A binder for this site on a helix-turn-helix DNA binding domain protein had to reconcile two kinds of chemistry. Leucine, alanine and aromatic side chains offered nonpolar surface to bury, but they lay among carboxylates, serines and an arginine, which are costly to strip of water unless they receive polar partners in return. The binder was an antibody Fv, made of the variable domains of a heavy chain (HC) and a light chain (LC).

Target sequence: MAPTDDAPRHPSVQHTLELLSSSDELLAKYLAGVPFSGQEQVVRSVNYTAQEVAQHLSDGPELAAGLRKLLEARDCFERQAQIDADG

Starting design: VH: QVQLVQSGAEVKKPGSSVKVSCKASGGNFSKFILHWVRQAPGQGLEYLGYIYIKYDQTNYNEKFKGRVTITADKSTSTAYMELSSLRSEDTAVYYCARLGVPFDIYDPAYWGQGTMVTVSS VL: DVVMTQSPLSLPVTLGQPASISCRSSQSIQYDPYETYLYWFQQRPGQSPRRLIYKVSRRDSGVPDRFSGSGSGTDFTLKISRVEAEDVGVYYCMQELYGPVTFGQGTKLEIK

Backbone model:
């Protein structure tokens, strides 16, 4: 069952999904026609995966844990992207 | 569930202005990108512009730049589209719409019921 | 502006038969390997438009599975596998990648 924008999800799932959604700043950038950097594309890829997974799974402890692990993975990828930019 | 409710039909004379309102309920209004689209009788859809409410960020179709102004009032959860220097070819149904956010996987679309604006001498 | 061209503009169909609507963009509307910003809307007589398909092929919630979208690059298709009476209306494609947002001319679907 596909979720709707207004359908409530369990708070633990909802909170993590909000962290894994497009930032307001990235959306404003898109609307202004500004290209995304490689780092921004990495972040977008993880967020996309989280949103896709959540569309196909019911709320529960395994979904909440999986989304949290995706968030942690995104943090790692962002750190690597910063390392690459510094080098 | 988001609902968009627009103001009632208007009859205007050429040269005047019209301001159409669009009141939102549900969702987080400050995060909305609201688009304005019009449809002349028997014709297709024509884009006017948008407002990204959080940033008061607007962009207008070049065809209407200078005549269209889109604003929002967060305190009443209401957006407005004002079209000035009206002509008979501006006769149309005007819609406000949330057309979706392009890079999220799922973001539902919502349309207002439309506001008929008739421009006649 | 990106021009969106629909074909046919008028589509009479016998109930229960398939229907196919083409939409071509004047330039690619694929942003990156993940996203193509092509949408399909349905407008039933006397009603506001309603989104059917987003990002080429993804059905909105509540849209029957007889509707499907496909395509890439500049060429896109909306198909209805078995037309029902409730499908009467005008169908629009839309691109959202390049400002301004632009719509196709519309395809009027009617029952023969």
């Amino acid at each position: 069952m596909a979720p709707t924008d207004d359908a409530p999800r369990h708070p633990s799932v909802q909170h993590t999904l909000e962290l894994l959604s497009s930032s307001d700043e990235l959306l404003a950038k898109y609307l202004a026609g500004v290209p995304f950097s490689g780092q921004e594309q990495v972040v977008r890829s993880v967020n996309y995966t989280a949103q896709e997974v959540a569309q196909h799974l019911s709320d529960g402890p395994e979904l909440a844990a999986g989304l949290r692990k995706l968030l942690e993975a995104r943090d790692c990828f962002e750190r690597q992207a910063q390392i690459d930019a510094d080098g | 569930q988001v609902q968009l409710v627009q103001s009632g039909a208007e009859v205007k004379k050429p040269g005047s202005s019209v301001k159409v309102s669009c009141k939102a309920s549900g969702g987080n209004f400050s995060k909305f990108i609201l688009h304005w689209v019009r449809q002349a009788p028997g014709q297709g859809l024509e884009y006017l512009g948008y407002i990204y409410i959080k940033y008061d960020q607007t962009n207008y179709n070049e065809k209407f730049k200078g005549r269209v102004t889109i604003t929002a009032d967060k305190s009443t959860s209401t957006a407005y589209m004002e079209l000035s220097s009206l002509r008979s070819e501006d006769t149309a149904v005007y819609y406000c719409a949330r057309l979706g956010v392009p890079f999220d996987i799922y973001d539902p679309a919502y349309w207002g019921q439309g506001t008929m604006v008739t421009v006649s001498s | 502006d990106v021009v969106m061209t629909q074909s046919p503009l008028s589509l009479p169909v016998t109930l229960g038969q398939p229907a196919s609507i083409s939409c071509r963009s004047s330039q690619s509307i694929q942003y990156d390997p993940y996203e193509t910003y092509l949408y399909w809307f349905q407008q039933r007589p006397g009603q506001s438009p309603r989104r059917l398909i987003y990002k080429v092929s993804r059905r909105d919630s509540g849209v029957p599975d007889r509707f499907s979208g496909s395509g890439s690059g500049t060429d896109f298709t909306l198909k209805i596998s078995r037309v029902e009476a409730e499908d009467v209306g005008v169908y629009y494609c839309m691109q959202e990648l390049y400002g301004p947002v632009t719509f196709g001319q519309g395809t009027k679907l009617e029952i023969k």

All structures and binding effects described here were computed, not measured. Residues are numbered sequentially along each chain, without an antibody numbering scheme, and those lacking an HC or LC label belong to the target.

In the starting model, HC Ile33, HC Tyr50 and HC Tyr52 gathered around target Leu31, while HC Lys31 and HC Lys54 formed salt bridges with Asp24. HC Phe103 lay against Ser22, Leu26, Leu27, Tyr30, Phe36 and Arg44, and that arginine also paired with LC Asp32 and LC Glu35.

## Trial 1: HC 107

The replacement of HC aspartate 107 to asparagine, in CDR-H3, was predicted to be harmful. The aspartate had no stable contact with the target, and the variant could not be placed on the target with confidence. The charge may have helped organize the loop, but no contact accounted for the result. The starting design was retained.

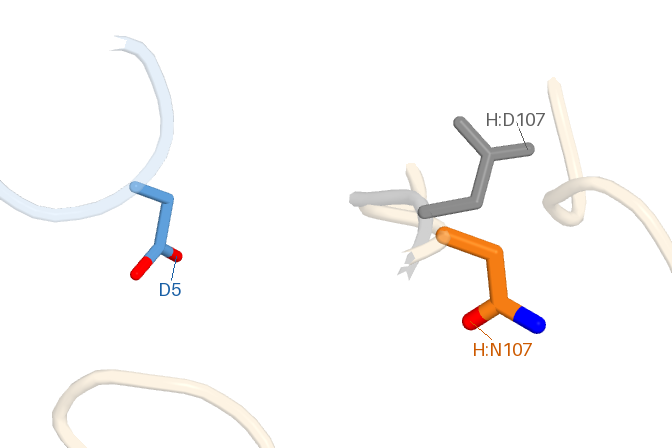
HC aspartate 107 to asparagine, with the old side chain in gray, the new one in orange and target Asp5 in blue. Throughout, dashed lines are the polar contacts of just the one model drawn; a bond that most other predictions lack is treated as absent in the text.

## Trial 2: HC 33 and LC 98

With HC isoleucine 33 to valine and LC tyrosine 98 to glutamine, predicted binding was improved. In CDR-H1, the isoleucine had touched Leu27 and Leu31, whereas the shorter valine touched only Leu31. Neither residue at LC 98, in CDR-L3, made a lasting contact, although LC Tyr31 gained packing against Tyr30. Smaller side chains may have let neighboring loops settle differently, but their effects were not separated. Both were carried forward.

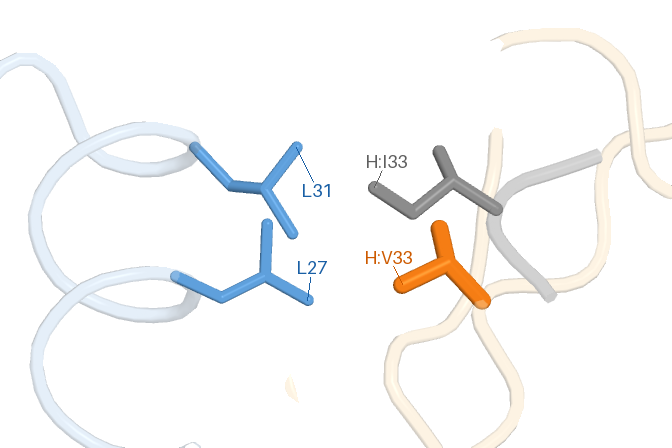
HC isoleucine 33 to valine, with target Leu27 and Leu31.

## Trial 3: HC 57 and HC 105

A variant combining HC glutamine 57 to leucine with HC isoleucine 105 to histidine was predicted to bind more weakly than the best design so far. The CDR-H2 glutamine had hydrogen bonded to the backbone of Ala28, which a leucine side chain cannot do, and the leucine merely grazed Leu31. In CDR-H3, histidine kept little of the isoleucine's packing against Gln51. Either loss could have been responsible.

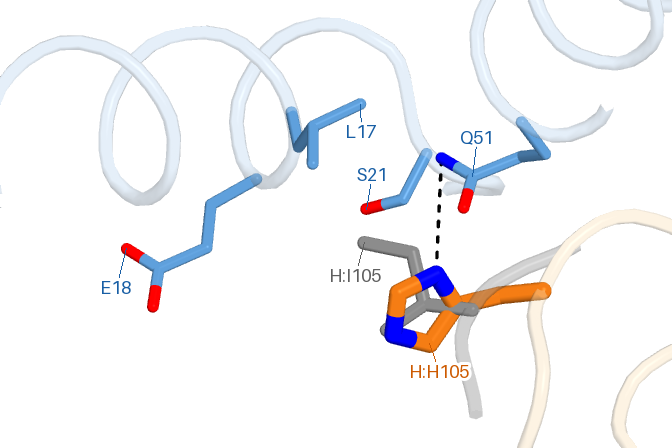
HC isoleucine 105 to histidine, with target Leu17, Glu18, Ser21 and Gln51.

## Trial 4: HC 31 and LC 31, 54 and 97

Together, HC lysine 31 to threonine, LC tyrosine 31 to threonine, LC tyrosine 54 to methionine and LC leucine 97 to tyrosine reduced predicted binding. The HC threonine gave up the salt bridge to Asp24, and the LC threonine lost the aromatic ring's packing against Tyr30 and Phe36. Framework position LC 54 lost a marginal contact with Gln55, while LC 97 stayed at the fringe of Tyr30. A new hydrogen bond from LC Tyr37 to Arg44 apparently did not compensate.

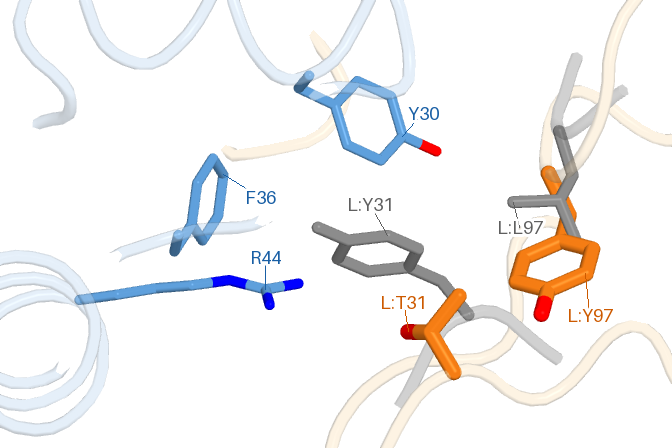
LC tyrosine 31 to threonine and LC leucine 97 to tyrosine, with target Tyr30, Phe36 and Arg44.

## Trial 5: HC 52 and HC 103

Predicted binding was essentially unchanged by HC tyrosine 52 to arginine with HC phenylalanine 103 to tyrosine. The antibody, however, adopted a different pose. HC Tyr52 had hydrogen bonded to Asp24 and covered Leu27, Ala28 and Leu31; the arginine instead paired with Glu78, close to the like charge of Arg74. HC Tyr103 left the patch around Tyr30, packing against Leu71 and Arg74 and hydrogen bonding to Arg74 and the Leu19 backbone. The trial therefore said little about tolerance at the original site, and neither replacement was kept.

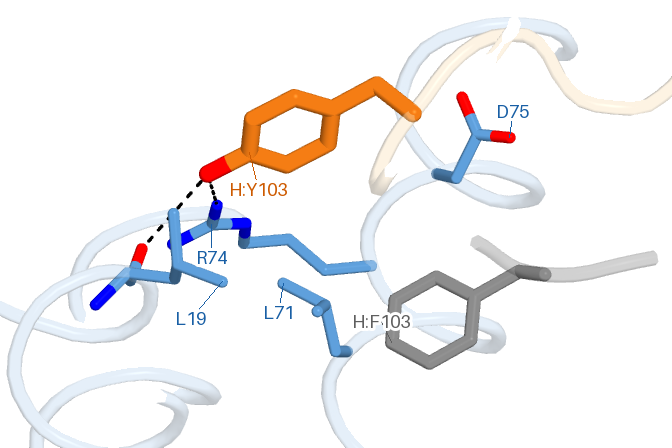
HC phenylalanine 103 to tyrosine, with the old binder laid onto the new pose beside target Leu19, Leu71, Arg74 and Asp75.

## Trial 6: HC 103

On its own, HC phenylalanine 103 to leucine was predicted to be advantageous. Leucine preserved the packing against Ser22, Tyr30, Phe36 and Arg44, but did not reach Leu26 or Leu27 in this model. Since no contact was gained, a plausible inference was that a smaller, flexible hydrophobic group fitted with less strain than a rigid ring. The leucine became part of the best design so far.

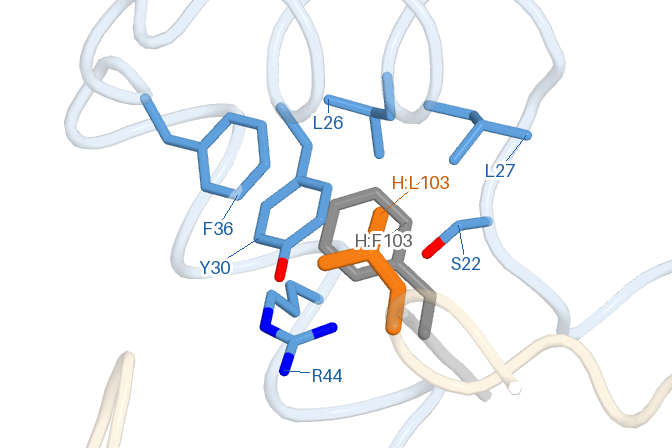
HC phenylalanine 103 to leucine, with target Ser22, Leu26, Leu27, Tyr30, Phe36 and Arg44.

## Trial 7: HC 57, 103 and 104 and LC 34

The combination of HC glutamine 57 to phenylalanine, HC leucine 103 to phenylalanine, HC aspartate 104 to leucine and LC tyrosine 34 to phenylalanine was predicted to be severely damaging. Besides reversing the preceding replacement, it removed hydrogen bonds from HC 57 to the Ala28 backbone, from HC 104 to Ser22, and from LC 34 to Ser45. The new side chains all still packed against the target, HC Phe57 now meeting Leu31 and Ala32. This suggested that nonpolar contact was a poor substitute for those bonds, though the cost could not be apportioned.

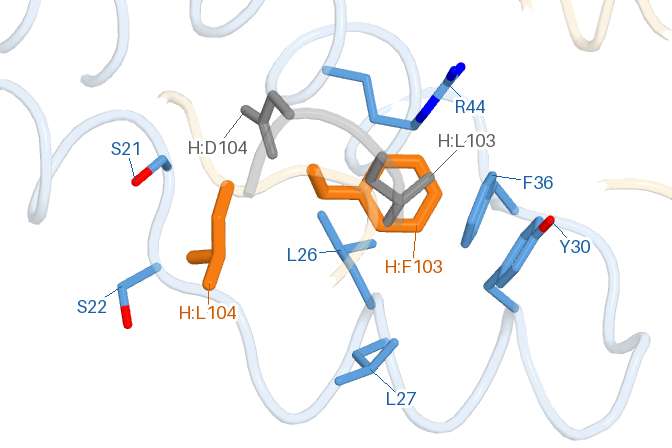
HC leucine 103 to phenylalanine and HC aspartate 104 to leucine, with target residues including Ser21, Ser22, Tyr30 and Phe36.

## Trial 8: HC 50 and LC 35

After HC tyrosine 50 to glutamate and LC glutamate 35 to leucine, the antibody was predicted to bind more weakly. The CDR-H2 tyrosine had both covered Leu31 and hydrogen bonded to its backbone, while glutamate found no persistent partner. The pose shifted, separating HC Val33 from Leu31 and HC Tyr52 from Ala28. LC 35 only skimmed Arg44 before and after, so the loss of the tyrosine seemed the likelier cause, although it was not tested alone.

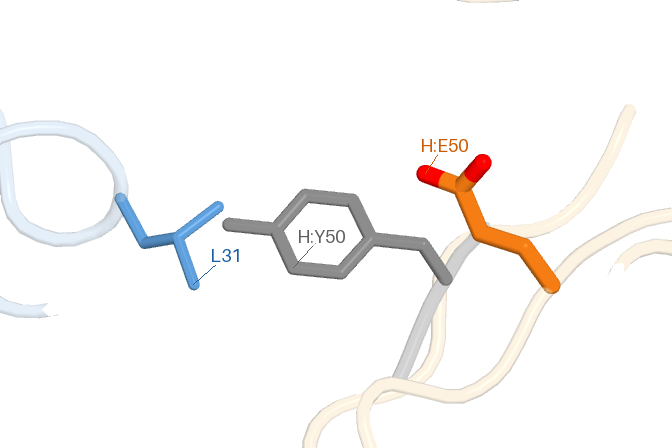
HC tyrosine 50 to glutamate, with target Leu31.

## Trial 9: HC 53

HC isoleucine 53 to proline was predicted to be tolerated, with no clear gain or loss. Neither residue engaged the target, and CDR-H2 apparently accommodated the restricted backbone of proline. The replacement was not carried forward.

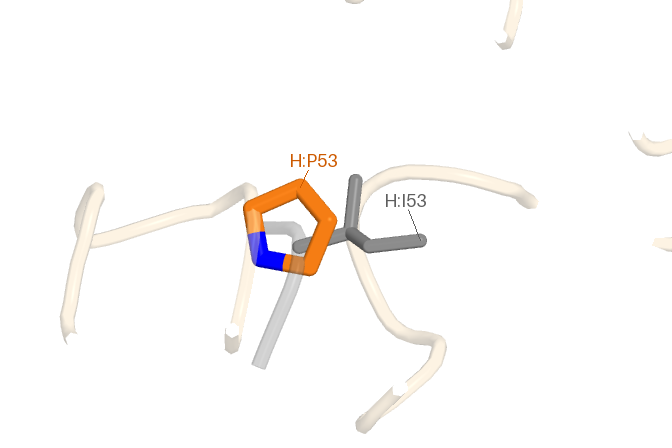
HC isoleucine 53 to proline, with no target residue near enough to be drawn.

## Trial 10: HC 103 and LC 31

Pairing HC leucine 103 to tyrosine with LC tyrosine 31 to valine reduced predicted binding. HC Tyr103 still met Ser22 and Arg44 but lost Tyr30 and Phe36, and LC Val31 retained Tyr30 without reaching Phe36. Both positions thus withdrew from the same aromatic side chain, which may have left it less well buried. HC Asp104 also lost its packing against Ser22.

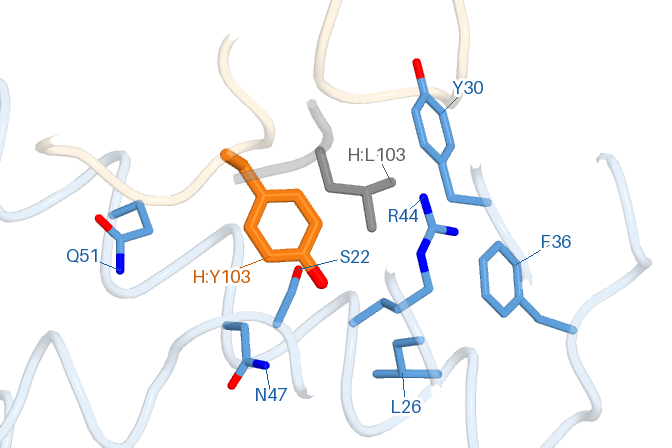
HC leucine 103 to tyrosine, with target residues including Ser22, Tyr30, Phe36 and Arg44.

## Trial 11: HC 103 and LC 34

When HC leucine 103 to tyrosine was accompanied by LC tyrosine 34 to valine, the variant was predicted to bind far more weakly than the best design so far. HC Tyr103 again lost Tyr30 and Phe36. In CDR-L1, valine could not hydrogen bond to Ser45 and scarcely reached Tyr48, while LC Glu35 came near the like charge of Glu52. Comparison with the previous trial suggested that, alongside HC Tyr103, valine was more costly at LC 34 than at LC 31.

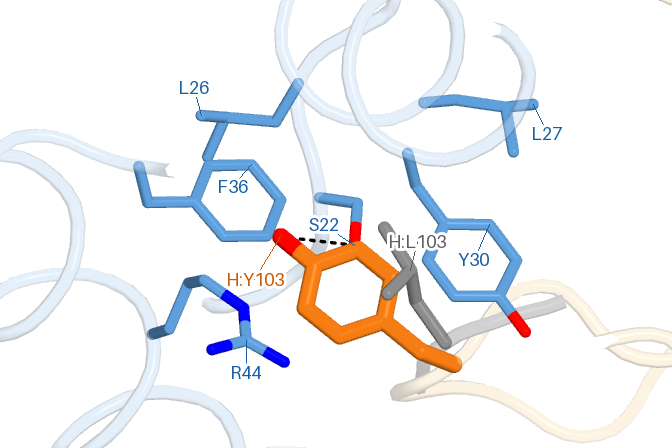
HC leucine 103 to tyrosine, with target Ser22, Leu26, Leu27, Tyr30, Phe36 and Arg44.

## Trial 12: HC 103 and LC 34, 37 and 98

HC leucine 103 to phenylalanine, LC tyrosine 34 to phenylalanine, LC tyrosine 37 to leucine and LC glutamine 98 to glycine were jointly predicted to be harmful. LC Phe34 lost the bond to Ser45, although its backbone bonded to Tyr48, and LC Leu37 remained against Tyr30. LC Gln98 had by now acquired packing and a backbone hydrogen bond with Tyr30, which glycine largely surrendered. HC Phe103 regained Leu26 and Leu27, but Trial 6 had already indicated that this wider reach was no advantage.

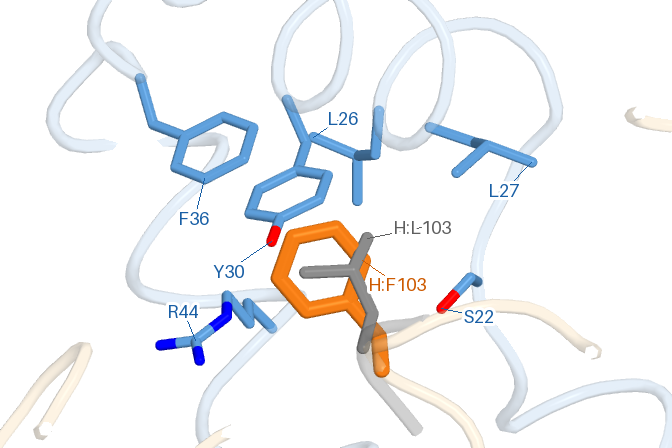
HC leucine 103 to phenylalanine, with target Ser22, Leu26, Leu27, Tyr30, Phe36 and Arg44.

## Trial 13: HC 28 and 101 and LC 37 and 100

With HC asparagine 28 to threonine, HC valine 101 to asparagine, LC tyrosine 37 to arginine and LC proline 100 to leucine, predicted binding was greatly improved. In CDR-H3, HC Asn101 rested against Leu27, where valine had made no regular contact. LC Arg37 kept the tyrosine's packing on Tyr30, despite approaching the positive charge of Arg44. HC 28 and LC 100 had no stable target contacts before or after.

Elsewhere, HC Asp104 gained a hydrogen bond to Gln51, HC Ile105 reached Glu52 and LC Tyr34 met Arg44, while HC Val33 lost packing on Leu31 and HC Gln57 on Ala28. The benefit may have arisen from this broader adjustment, and no single replacement could be credited. All were carried forward.

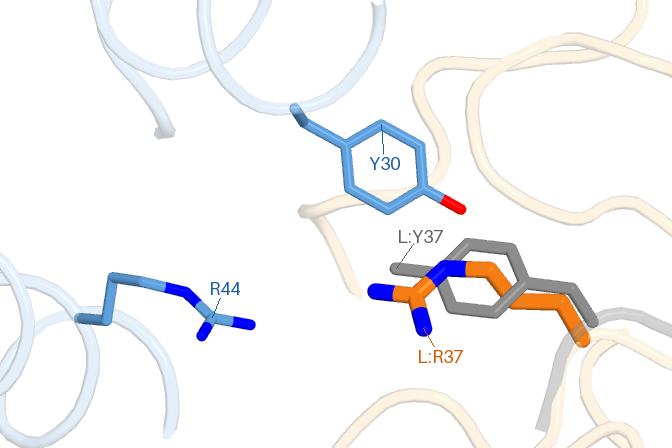
LC tyrosine 37 to arginine, with target Tyr30 and Arg44.

## Trial 14: HC 104

Made alone, HC aspartate 104 to leucine was predicted to be damaging. The aspartate had hydrogen bonded to Gln51 and to both the backbone and side chain of Ser22. Leucine, similarly branched but nonpolar, kept only the packing against Ser21, and HC Tyr55 also lost its bond to Glu25. This part of the target therefore appeared to favor hydrogen bond acceptors, and the aspartate was retained.

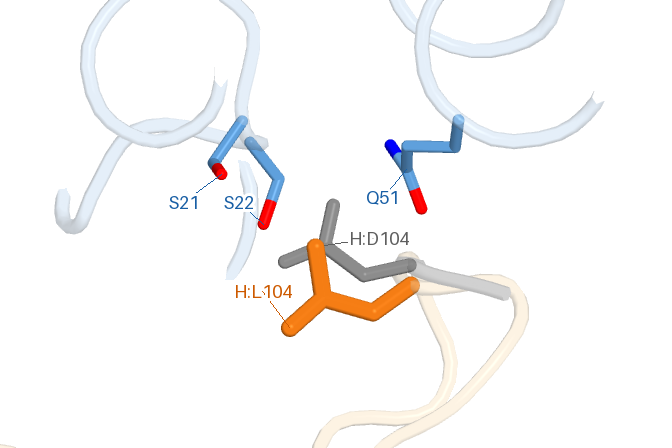
HC aspartate 104 to leucine, with target Ser21, Ser22 and Gln51.

## Trial 15: LC 98

LC glutamine 98 to arginine left predicted binding about unchanged. The backbone hydrogen bond with Tyr30 survived, and the longer side chain extended its packing to Leu31 and Gly33. HC Tyr50, however, lost its bond to the Leu31 backbone, perhaps offsetting that gain. The replacement was not adopted.

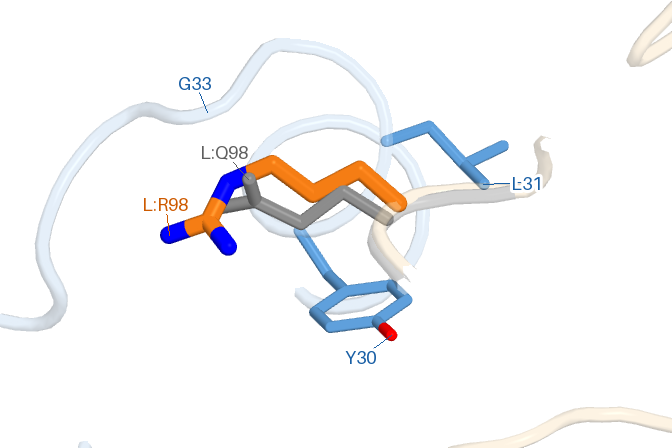
LC glutamine 98 to arginine, with target Tyr30, Leu31 and Gly33.

## The resulting design and the preferences of the site

The best design overall came from Trial 13 and was predicted to bind far more tightly than the start, with a confidently modeled interface. It had acquired HC Thr28, HC Val33, HC Asn101, HC Leu103, LC Arg37, LC Gln98 and LC Leu100.

Final design: VH: QVQLVQSGAEVKKPGSSVKVSCKASGGTFSKFVLHWVRQAPGQGLEYLGYIYIKYDQTNYNEKFKGRVTITADKSTSTAYMELSSLRSEDTAVYYCARLGNPLDIYDPAYWGQGTMVTVSS VL: DVVMTQSPLSLPVTLGQPASISCRSSQSIQYDPYETRLYWFQQRPGQSPRRLIYKVSRRDSGVPDRFSGSGSGTDFTLKISRVEAEDVGVYYCMQELQGLVTFGQGTKLEIK

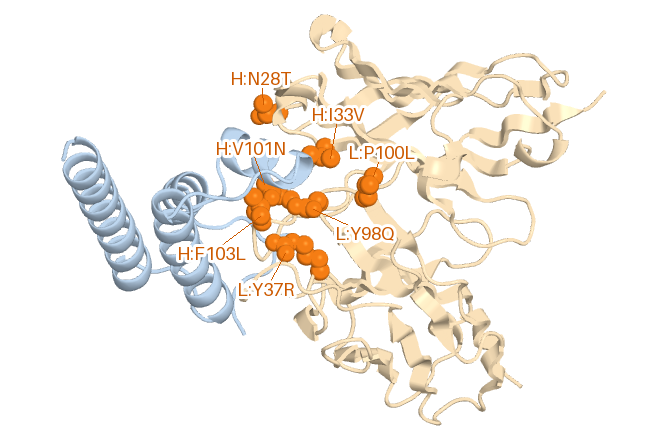
The final complex, with the target in pale blue, the binder in pale orange and side chains that differ from the start as orange spheres.

The predictions favored fitted nonpolar packing bordered by polar partners. Over target Tyr30 and Phe36, they preferred leucine to phenylalanine at HC 103, with the hydrogen bonding carboxylate of HC Asp104 facing Ser22 and Gln51. These preferences rested on single replacements and were the clearest. Combined replacements gave less direct support to an aromatic ring at LC 31, to tyrosines that both packed and hydrogen bonded at HC 50 and LC 34, and to glutamine at HC 57 and isoleucine at HC 105. The favored model also kept HC Tyr52 and HC Tyr55 along the helix bearing Asp24, HC Lys31 and HC Lys54 paired with that aspartate, and LC Asp32 paired with Arg44.

The predictions argued against aromatic bulk at HC 103 in this pose, against shortening the contacting tyrosines at LC 31 and LC 34, and against exchanging hydrogen bonding groups for purely nonpolar ones.